# Fitting a helical minibinder to a DUF559 domain

This site poses two chemical problems at once. Its exposed aromatic rings offer a surface for nonpolar packing, while the arginines and lysines beside them are costly to bury without polar partners. The target is a DUF559 domain-containing protein from Yersiniaceae, possibly one domain of the full protein, and the design is a 74-residue minibinder. None of these binders has been made or assayed, so every structure and binding outcome is a prediction.

Target sequence: MFNDSKQKELRKDLRGNLTYPEFVLWQAVRCKALGVKFRRQHGIGRYIVDFYAGEVRLVVELDGESHFSEEGMAADKIRTDFLCDSGMKVIRFTNLQVMQELPEVIEHLRCEIVRRKTMLTF

Starting binder: QQEELEEELEDLEEEIEDYEQAIRTVERFEAALANGEKLSAEDQERYEYYMRGPVRKYPKTRERYEKLKARLQQ

Computed backbone of the complex, before any changes:
Amino acid sequence: MFNDSKQKELRKDLRGNLTYPEFVLWQAVRCKALGVKFRRQHGIGRYIVDFYAGEVRLVVELDGESHFSEEGMAADKIRTDFLCDSGMKVIRFTNLQVMQELPEVIEHLRCEIVRRKTMLTF
Amino acid sequence: QQEELEEELEDLEEEIEDYEQAIRTVERFEAALANGEKLSAEDQERYEYYMRGPVRKYPKTRERYEKLKARLQQ
Repeated sequence: MFNDSKQKELRKDLRGNLTYPEFVLWQAVRCKALGVKFRRQHGIGRYIVDFYAGEVRLVVELDGESHFSEEGMAADKIRTDFLCDSGMKVIRFTNLQVMQELPEVIEHLRCEIVRRKTMLTF
Repeated sequence: QQEELEEELEDLEEEIEDYEQAIRTVERFEAALANGEKLSAEDQERYEYYMRGPVRKYPKTRERYEKLKARLQQ
């Protein structure tokens, strides 16, 4: 297992360099705007995820164009399999969806949060 | 009560960091424009977005932060 303090420093650096689509989505979910606390650039195992809501075990990732190459799609599958095996639900949006279809992105997240809260109440 | 205020302070700190990043970006865009450069369509959209939100909201957000921080230090 690698040094936790080094991983923490990398996460801190990443938080300071949000892309514009990430900035836009973060403004829409921060401060429990959707009823749960999101964190950005959160570490789960060896991966750092874009957004994470621990209360509902929900990971949200924004995919740039590199994620649609053969290498990117294979890496995304390995990453998603690890996160799902860890008990997380992973939802991915494209940068374009955030920039052009933000209300639909937010509604998708609201619906998923409600669904998962219902599941966890039992 | 104390825990809720500390969470609000943490949220304001993150918001300030985000707004300051946006403001530094705006300053870089304005320097480029002053040098006769043109912004790309994407950067123009970013510039306008930051001007409507972060730049406009920053002074009030900073004031809220300083008041809450002072209150929690009493």

In the starting model, the binder's first helix forms salt bridges from Glu7, Asp11, Glu15 and Asp18 to target Lys32, Lys37, Arg30 and Arg40, respectively. Its second helix sets Arg46, Tyr49, Tyr50 and Pro54 against a patch formed by target Tyr20, Phe23 and Val24. Each step starts from the best design so far and is compared with it.

## The first helix opposite target Arg40

Step 1 is Glu17Arg, at a binder glutamate that only grazes target Arg40. The variant's predicted grip on the target is tighter than before, and the change is carried forward. Arg17 sits near the like charge of target Arg40, so its own contact does not explain the gain. Elsewhere, binder Glu14 now lies against that arginine and forms a salt bridge with it, Glu7 trades target Lys32 for Lys37, and Asp11 loses touch with target Cys31. The new Glu14 pairing may be what helps.

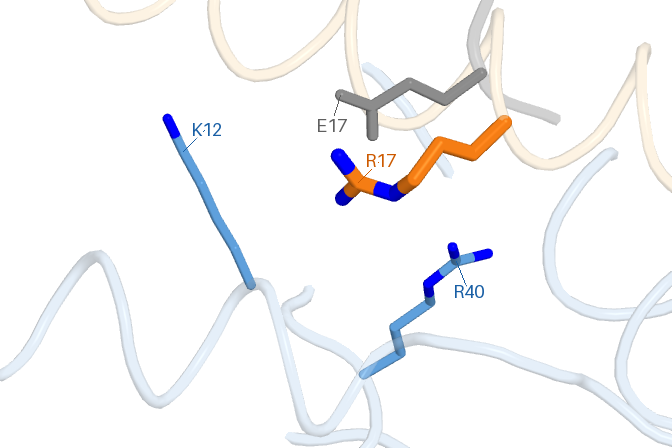
Glu17Arg near target Lys12 and Arg40, with the old side chain in gray, the new one in orange and target residues in blue. The close-ups each come from a single predicted structure, whose polar contacts are dashed; the discussion ignores those that don't recur across predictions.

In step 2 the binder is changed by Glu14Asp and Arg17Trp. Glu14 pairs with target Arg40, and Arg17 lies close by. What follows for predicted binding is severe impairment, and both changes are dropped. The model finds no reliable placement for the binder. The shorter aspartate may fall short of the arginine, or the bulky tryptophan may crowd it.

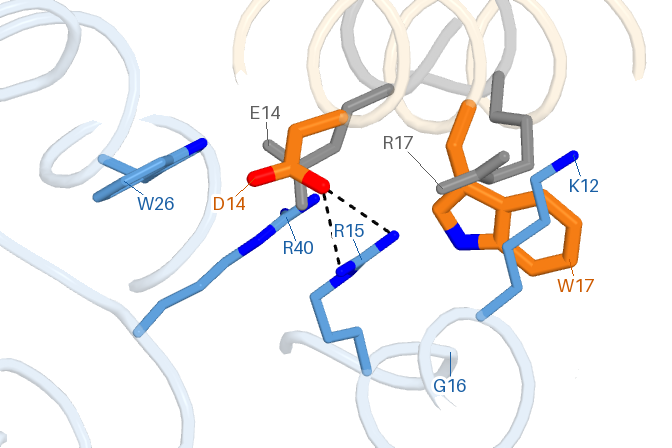
Glu14Asp and Arg17Trp, with target Arg15, Trp26 and Arg40.

Step 3 looks at Glu14Tyr and Glu15Gln, replacing the acids that pair with target Arg40 and Arg30, respectively. Predicted call: greatly reduces binding. The docking is too uncertain to read contacts from. Removing two salt bridges together is a plausible cause, as is forcing in a tyrosine ring.

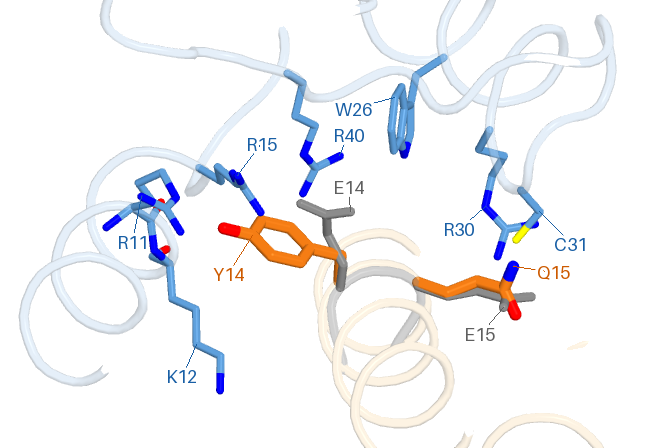
Glu14Tyr and Glu15Gln overlaid on the earlier pose, near target Trp26, Arg30 and Arg40.

## Around target Phe23 and Lys37

Step 4 makes Ala22Tyr, where the binder's methyl group just brushes target Phe23. In this model, the change appears to leave the binder far worse at binding the target. No well-defined complex emerges, which suggests that the space beside the target's ring is too small for a tyrosine.

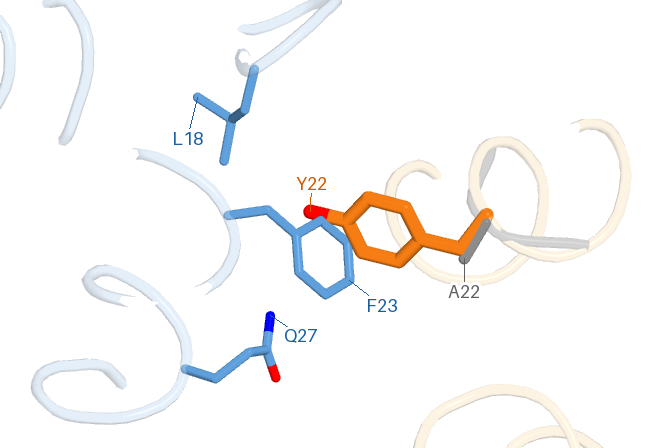
Ala22Tyr overlaid on the earlier pose, beside target Leu18, Phe23 and Gln27.

Step 5 is Tyr50Val, at a second-helix ring that rests on target Tyr20 and Phe23. The variant's modelled grip is far looser than before, and its position on the target is unresolved. Valine is nonpolar but short and branched, and probably cannot span both target rings.

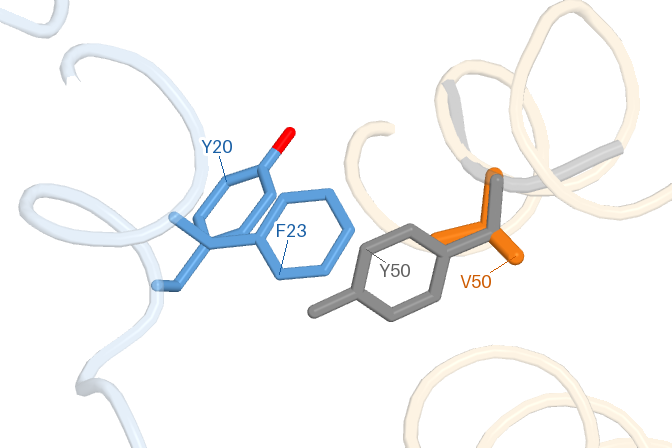
Tyr50Val overlaid on the earlier pose, with target Tyr20 and Phe23.

In step 6 the binder is changed by Asp11Ser, at the acid paired with target Lys37. The expected consequence for binding is a large impairment, with no dependable bound arrangement. Serine can form hydrogen bonds but has no charge to offer a lysine. Because this change comes alone, it points to the Asp11 carboxylate as an important anchor.

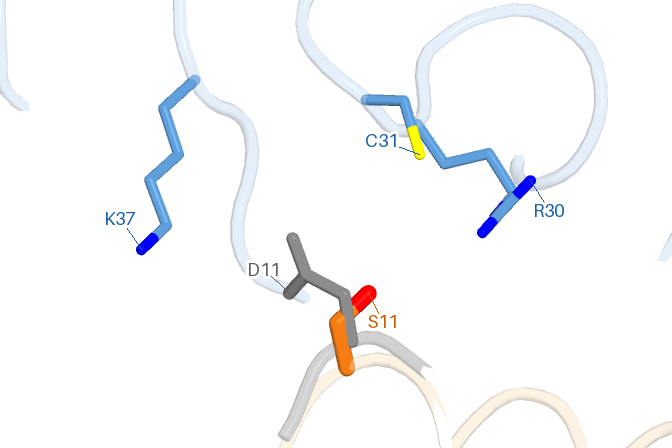
Asp11Ser, with target Arg30, Cys31 and Lys37.

## The borders of the aromatic patch

Step 7 looks at Arg46Glu and Lys60Ala. Binder Arg46 leans on target Tyr20, while Lys60 has no lasting contact with the target. Predicted call: enhances binding. Both changes join the best design so far.

Glu46 still lies against target Tyr20, and Ala60 stays out of contact. On the first helix, Asp11 regains target Cys31 and adds a backbone hydrogen bond with target Arg30, while Glu14 reaches target Trp26. Both changes make the binder more negative, which may suit this basic site, but neither can be credited separately.

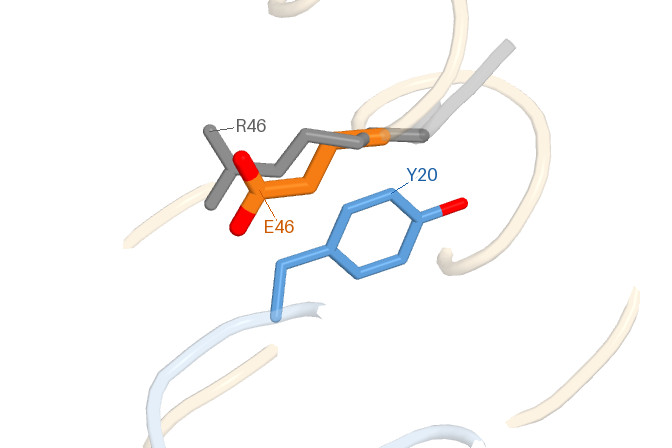
Arg46Glu beside target Tyr20.

Step 8 combines Glu15Gln, Ile16Val and Glu45Gln. Binder Glu15 forms a salt bridge with target Arg30, Ile16 has no regular partner on the target, and Glu45 skims target Tyr20 and Met99. In this model, the three appear to leave the binder better at binding the target, and all are kept.

Gln15 gives up the salt bridge but stays against target Arg30 and gains a hydrogen bond to target Gln27. Gln45 settles onto target Tyr20 and makes a backbone hydrogen bond with it, while Val16 remains out of contact. The two amides are the likeliest contributors, though neither is isolated. Since Gln15 is tolerated here, suspicion for step 3 falls more on Glu14Tyr.

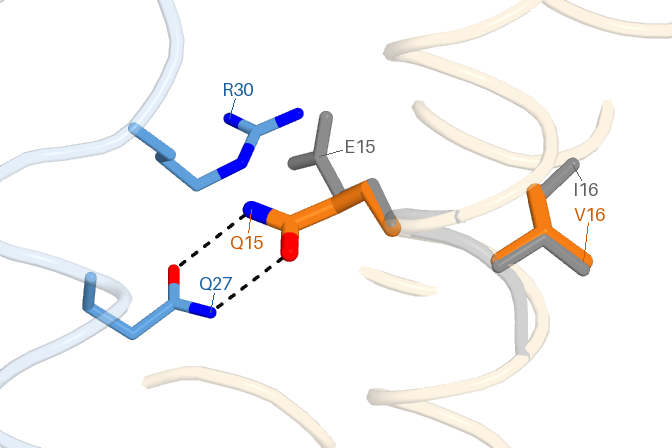
Glu15Gln and Ile16Val, with target Gln27 and Arg30.

Step 9 is Tyr19Phe, at a binder ring in contact with target Phe23. The variant's predicted grip is about as tight as before, so Tyr19 stays. Phenylalanine makes the same contact, suggesting that the hydroxyl adds little to the ring's packing.

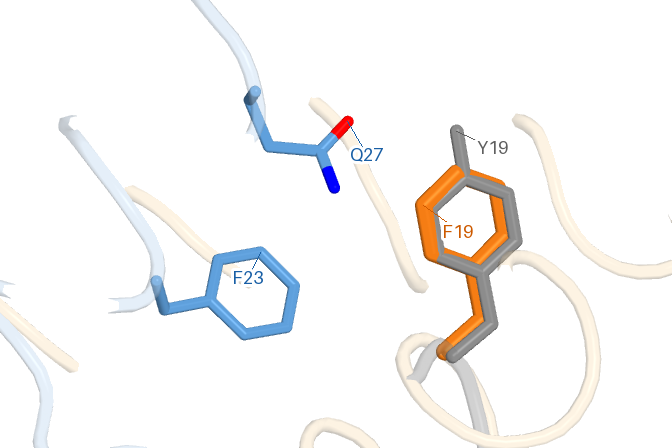
Tyr19Phe, with target Phe23 and Gln27.

## The first helix along the target's basic side chains

In step 10 the binder is changed by Asp11Arg, Leu12Phe and Tyr50Ile. Asp11 engages target Arg30, Cys31 and Lys37, Leu12 lightly touches target Arg30, and Tyr50 covers target Tyr20 and Phe23. What follows for computed binding is severe impairment, without a trustworthy pose. Arg11 would bring positive charge toward the target's lysine, and Ile50 removes a ring. The result echoes steps 5 and 6, while the effect of Phe12 is unknown.

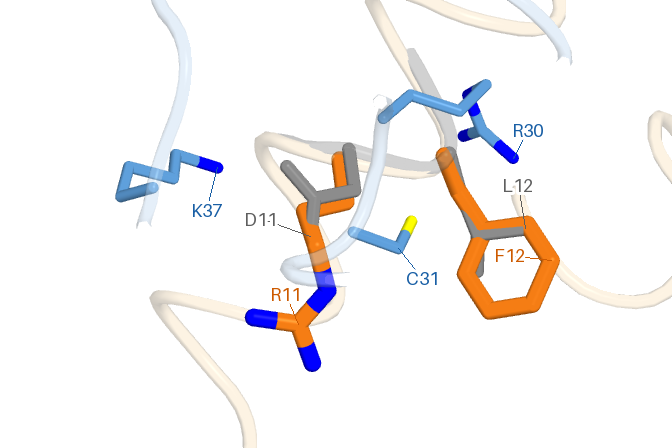
Asp11Arg and Leu12Phe overlaid on the earlier pose, near target Arg30, Cys31 and Lys37.

Step 11 looks at Glu7Lys, Asp11Gly and Asp18Ser. In the best design so far, Glu7 pairs with target Lys32 and Lys37, Asp11 shares the latter, and Asp18 pairs with target Arg40 while touching target Phe23. Predicted call: sharply reduces binding. The binder cannot be placed with any certainty. Losing three acids probably undoes much of the charge complementarity, and glycine may also weaken the helix.

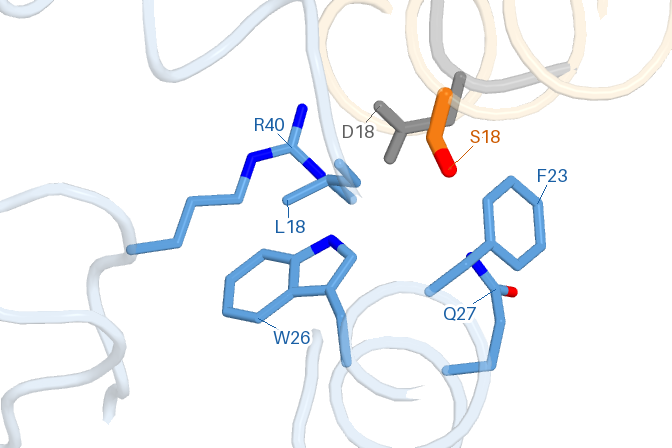
Asp18Ser overlaid on the earlier pose, with target Phe23, Trp26 and Arg40.

Step 12 combines Glu7Tyr, Glu14Trp and Ala22Met. Binder Glu7 bridges the two target lysines, Glu14 lies against target Trp26 and Arg40, and Ala22 now sits on target Phe23. In this model, the set appears to leave the binder much worse at binding, and no clear docking remains. The likely cause is lost salt bridges, added bulk or both. Large side chains at binder positions 14 and 22 also feature in the losses of steps 3 and 4.

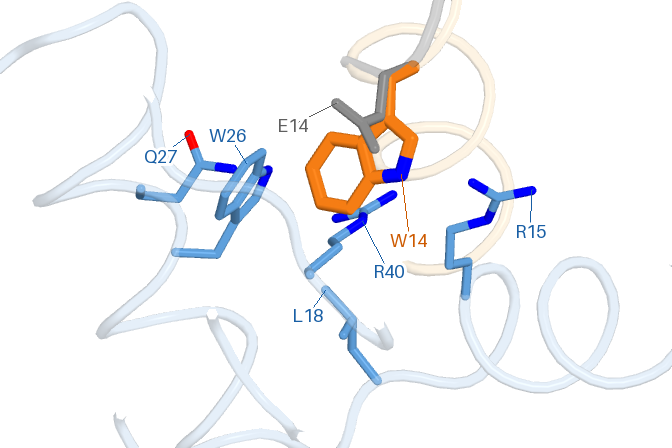
Glu14Trp overlaid on the earlier pose, near target Arg15, Trp26 and Arg40.

## The second helix over target Tyr20

Step 13 is Tyr49Ile, at a binder ring that touches target Tyr20, Phe23 and Val24. The variant's computed grip is looser than before. Ile49 keeps target Tyr20 and Val24 but misses Phe23. Binder Ala22 also loses that ring, and Gln21 loses a hydrogen bond to the backbone of target Leu18. The tyrosine's reach seems to help seat both helices.

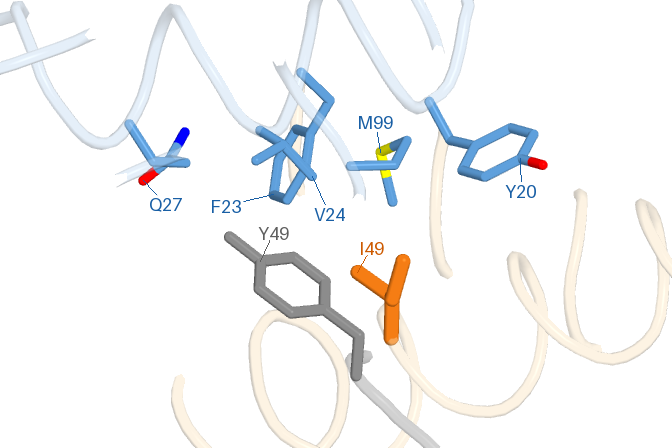
Tyr49Ile, with target Tyr20, Phe23 and Val24.

In step 14 the binder is changed by Glu46Asp, at the glutamate lying against target Tyr20. The predicted result is a large impairment of binding, with no settled pose to inspect. The charge is unchanged and the side chain is just one methylene shorter, so negative charge alone seems insufficient here. Reach may matter, as may aspartate's poorer fit in a helix.

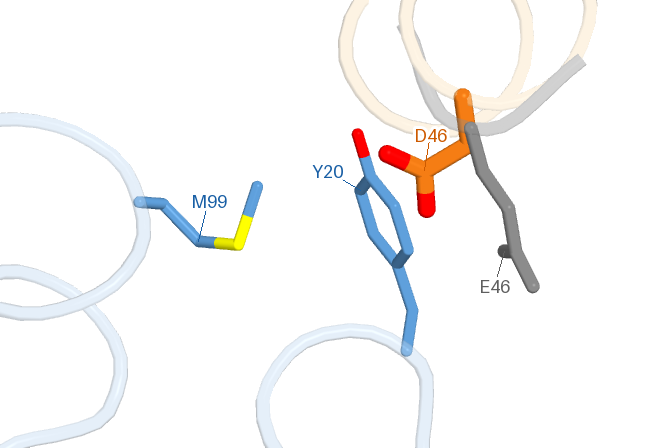
Glu46Asp overlaid on the earlier pose, with target Tyr20 and Met99.

Step 15 looks at Glu46Ile, replacing the same neighbor of target Tyr20. Predicted call: reduces binding. Ile46 still touches the ring, but binder Gln45 no longer packs against it, and Ala22 comes away from target Phe23. Taken with the arginine and aspartate results, this suggests that the position suits glutamate's combination of length, unbranched shape and charge.

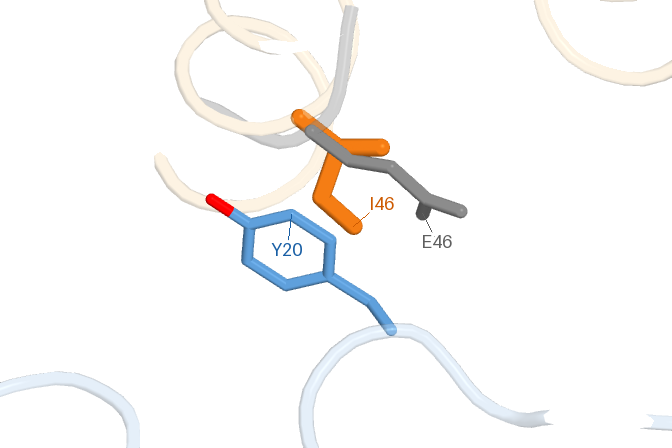
Glu46Ile beside target Tyr20.

Step 16 pairs Asp18Tyr with Glu46Met. Binder Asp18 touches target Phe23 and forms a salt bridge with target Arg40, while Glu46 meets target Tyr20. In this model, the pair appears to leave the binder far worse at binding the target.

The binder docks differently. Tyr18 lies against target Tyr20 and Phe23 and hydrogen-bonds to the backbone of target Leu18 and Tyr20, while Met46 finds no steady partner. These new contacts apparently fail to repay the lost salt bridge and the original fit.

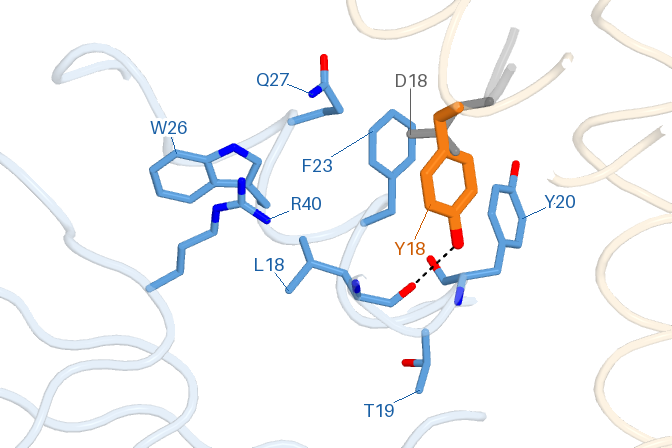
Asp18Tyr, with target Leu18, Tyr20, Phe23 and Arg40.

## The charged and aromatic faces

Step 17 brings Glu7Met, Asp11Glu and Gln15Leu. Binder Glu7 and Asp11 pair with the target's lysines, and Gln15 contacts target Gln27 and Arg30. The variant's expected grip is far looser than before, and its placement is uncertain. Methionine and leucine cannot replace the polar bonds of the old side chains, and the longer Glu11 may misplace its charge. Their separate effects cannot be told apart.

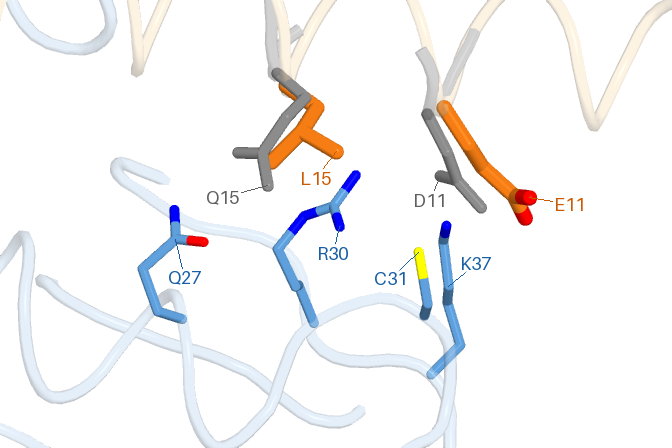
Asp11Glu and Gln15Leu overlaid on the earlier pose, near target Gln27, Arg30, Cys31 and Lys37.

In step 18 the binder is changed by Glu46Pro and Tyr50Trp. Both old residues touch target Tyr20, and Tyr50 also meets target Phe23. What follows for predicted binding is heavy impairment. The new residues keep those partners, yet binder Gln21 loses its bond to target Leu18 and Ala22 leaves target Phe23. Proline may distort the second helix, or the larger tryptophan may push the first helix away.

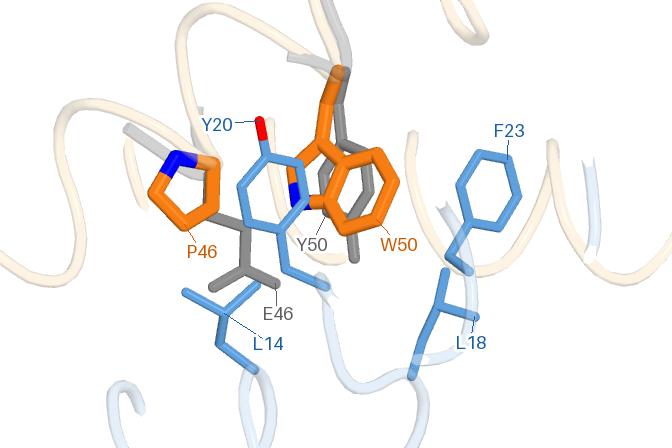
Tyr50Trp and Glu46Pro, with the old binder overlaid on the new pose, near target Leu18, Tyr20 and Phe23.

Step 19 looks at Glu14Gln, Gln15Lys and Gln45Ala. Binder Glu14 pairs with target Arg40, Gln15 hydrogen-bonds to target Gln27, and Gln45 rests on target Tyr20. Predicted call: greatly reduces binding.

The binder shifts, leaving Gln14 and Ala45 with only glancing contacts. Lys15 lies against the like-charged target Arg30, and Asp11 loses target Cys31. Lost attraction, new repulsion and thinner packing probably all contribute.

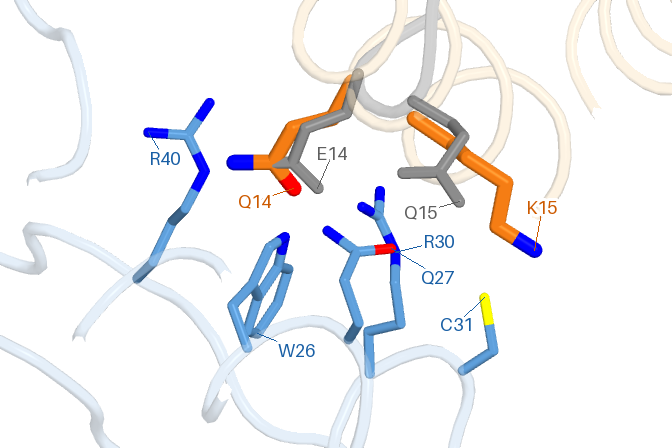
Glu14Gln and Gln15Lys, with target Trp26, Gln27, Arg30 and Arg40.

## The whole interface

The best design overall comes from step 8. It carries Glu15Gln, Ile16Val, Glu17Arg, Glu45Gln, Arg46Glu and Lys60Ala. It is predicted to bind far better than the starting design, and its interface is modelled with confidence.

Final binder: QQEELEEELEDLEEQVRDYEQAIRTVERFEAALANGEKLSAEDQQEYEYYMRGPVRKYPATRERYEKLKARLQQ

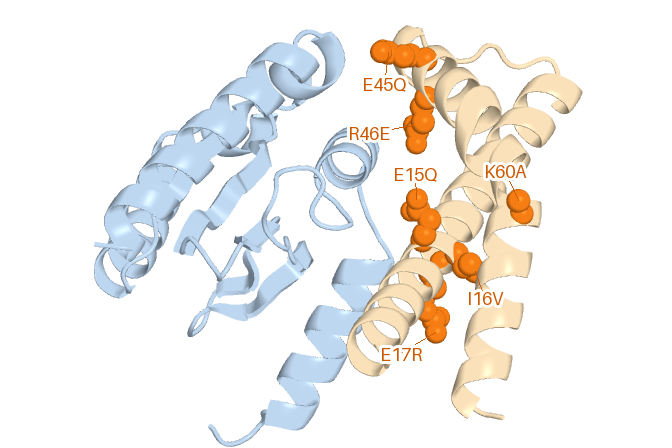
The final complex, with the target in pale blue, the binder in pale orange and side chains that differ from the start as orange spheres.

Along the first helix, the predictions favor acids facing the target's basic residues: Glu7 for target Lys32 and Lys37, Asp11 for target Lys37, and Glu14 and Asp18 for target Arg40. The evidence is cleanest for Asp11, the only one changed by itself. Binder position 15 accommodates a neutral amide that reaches target Gln27, and Gln21 touches target Asn17 while bonding to the backbone of target Leu18.

Over target Tyr20 and Phe23, the predictions favor tyrosines at binder positions 49 and 50, supported by Gln45, Glu46 and Pro54. They also favor a small residue at binder position 22, while position 19 takes tyrosine or phenylalanine about equally well.

The models argue against removing or reversing the anchoring acids, adding bulk at binder position 22, exchanging the second helix's tyrosines for branched aliphatic side chains, and shortening or branching Glu46.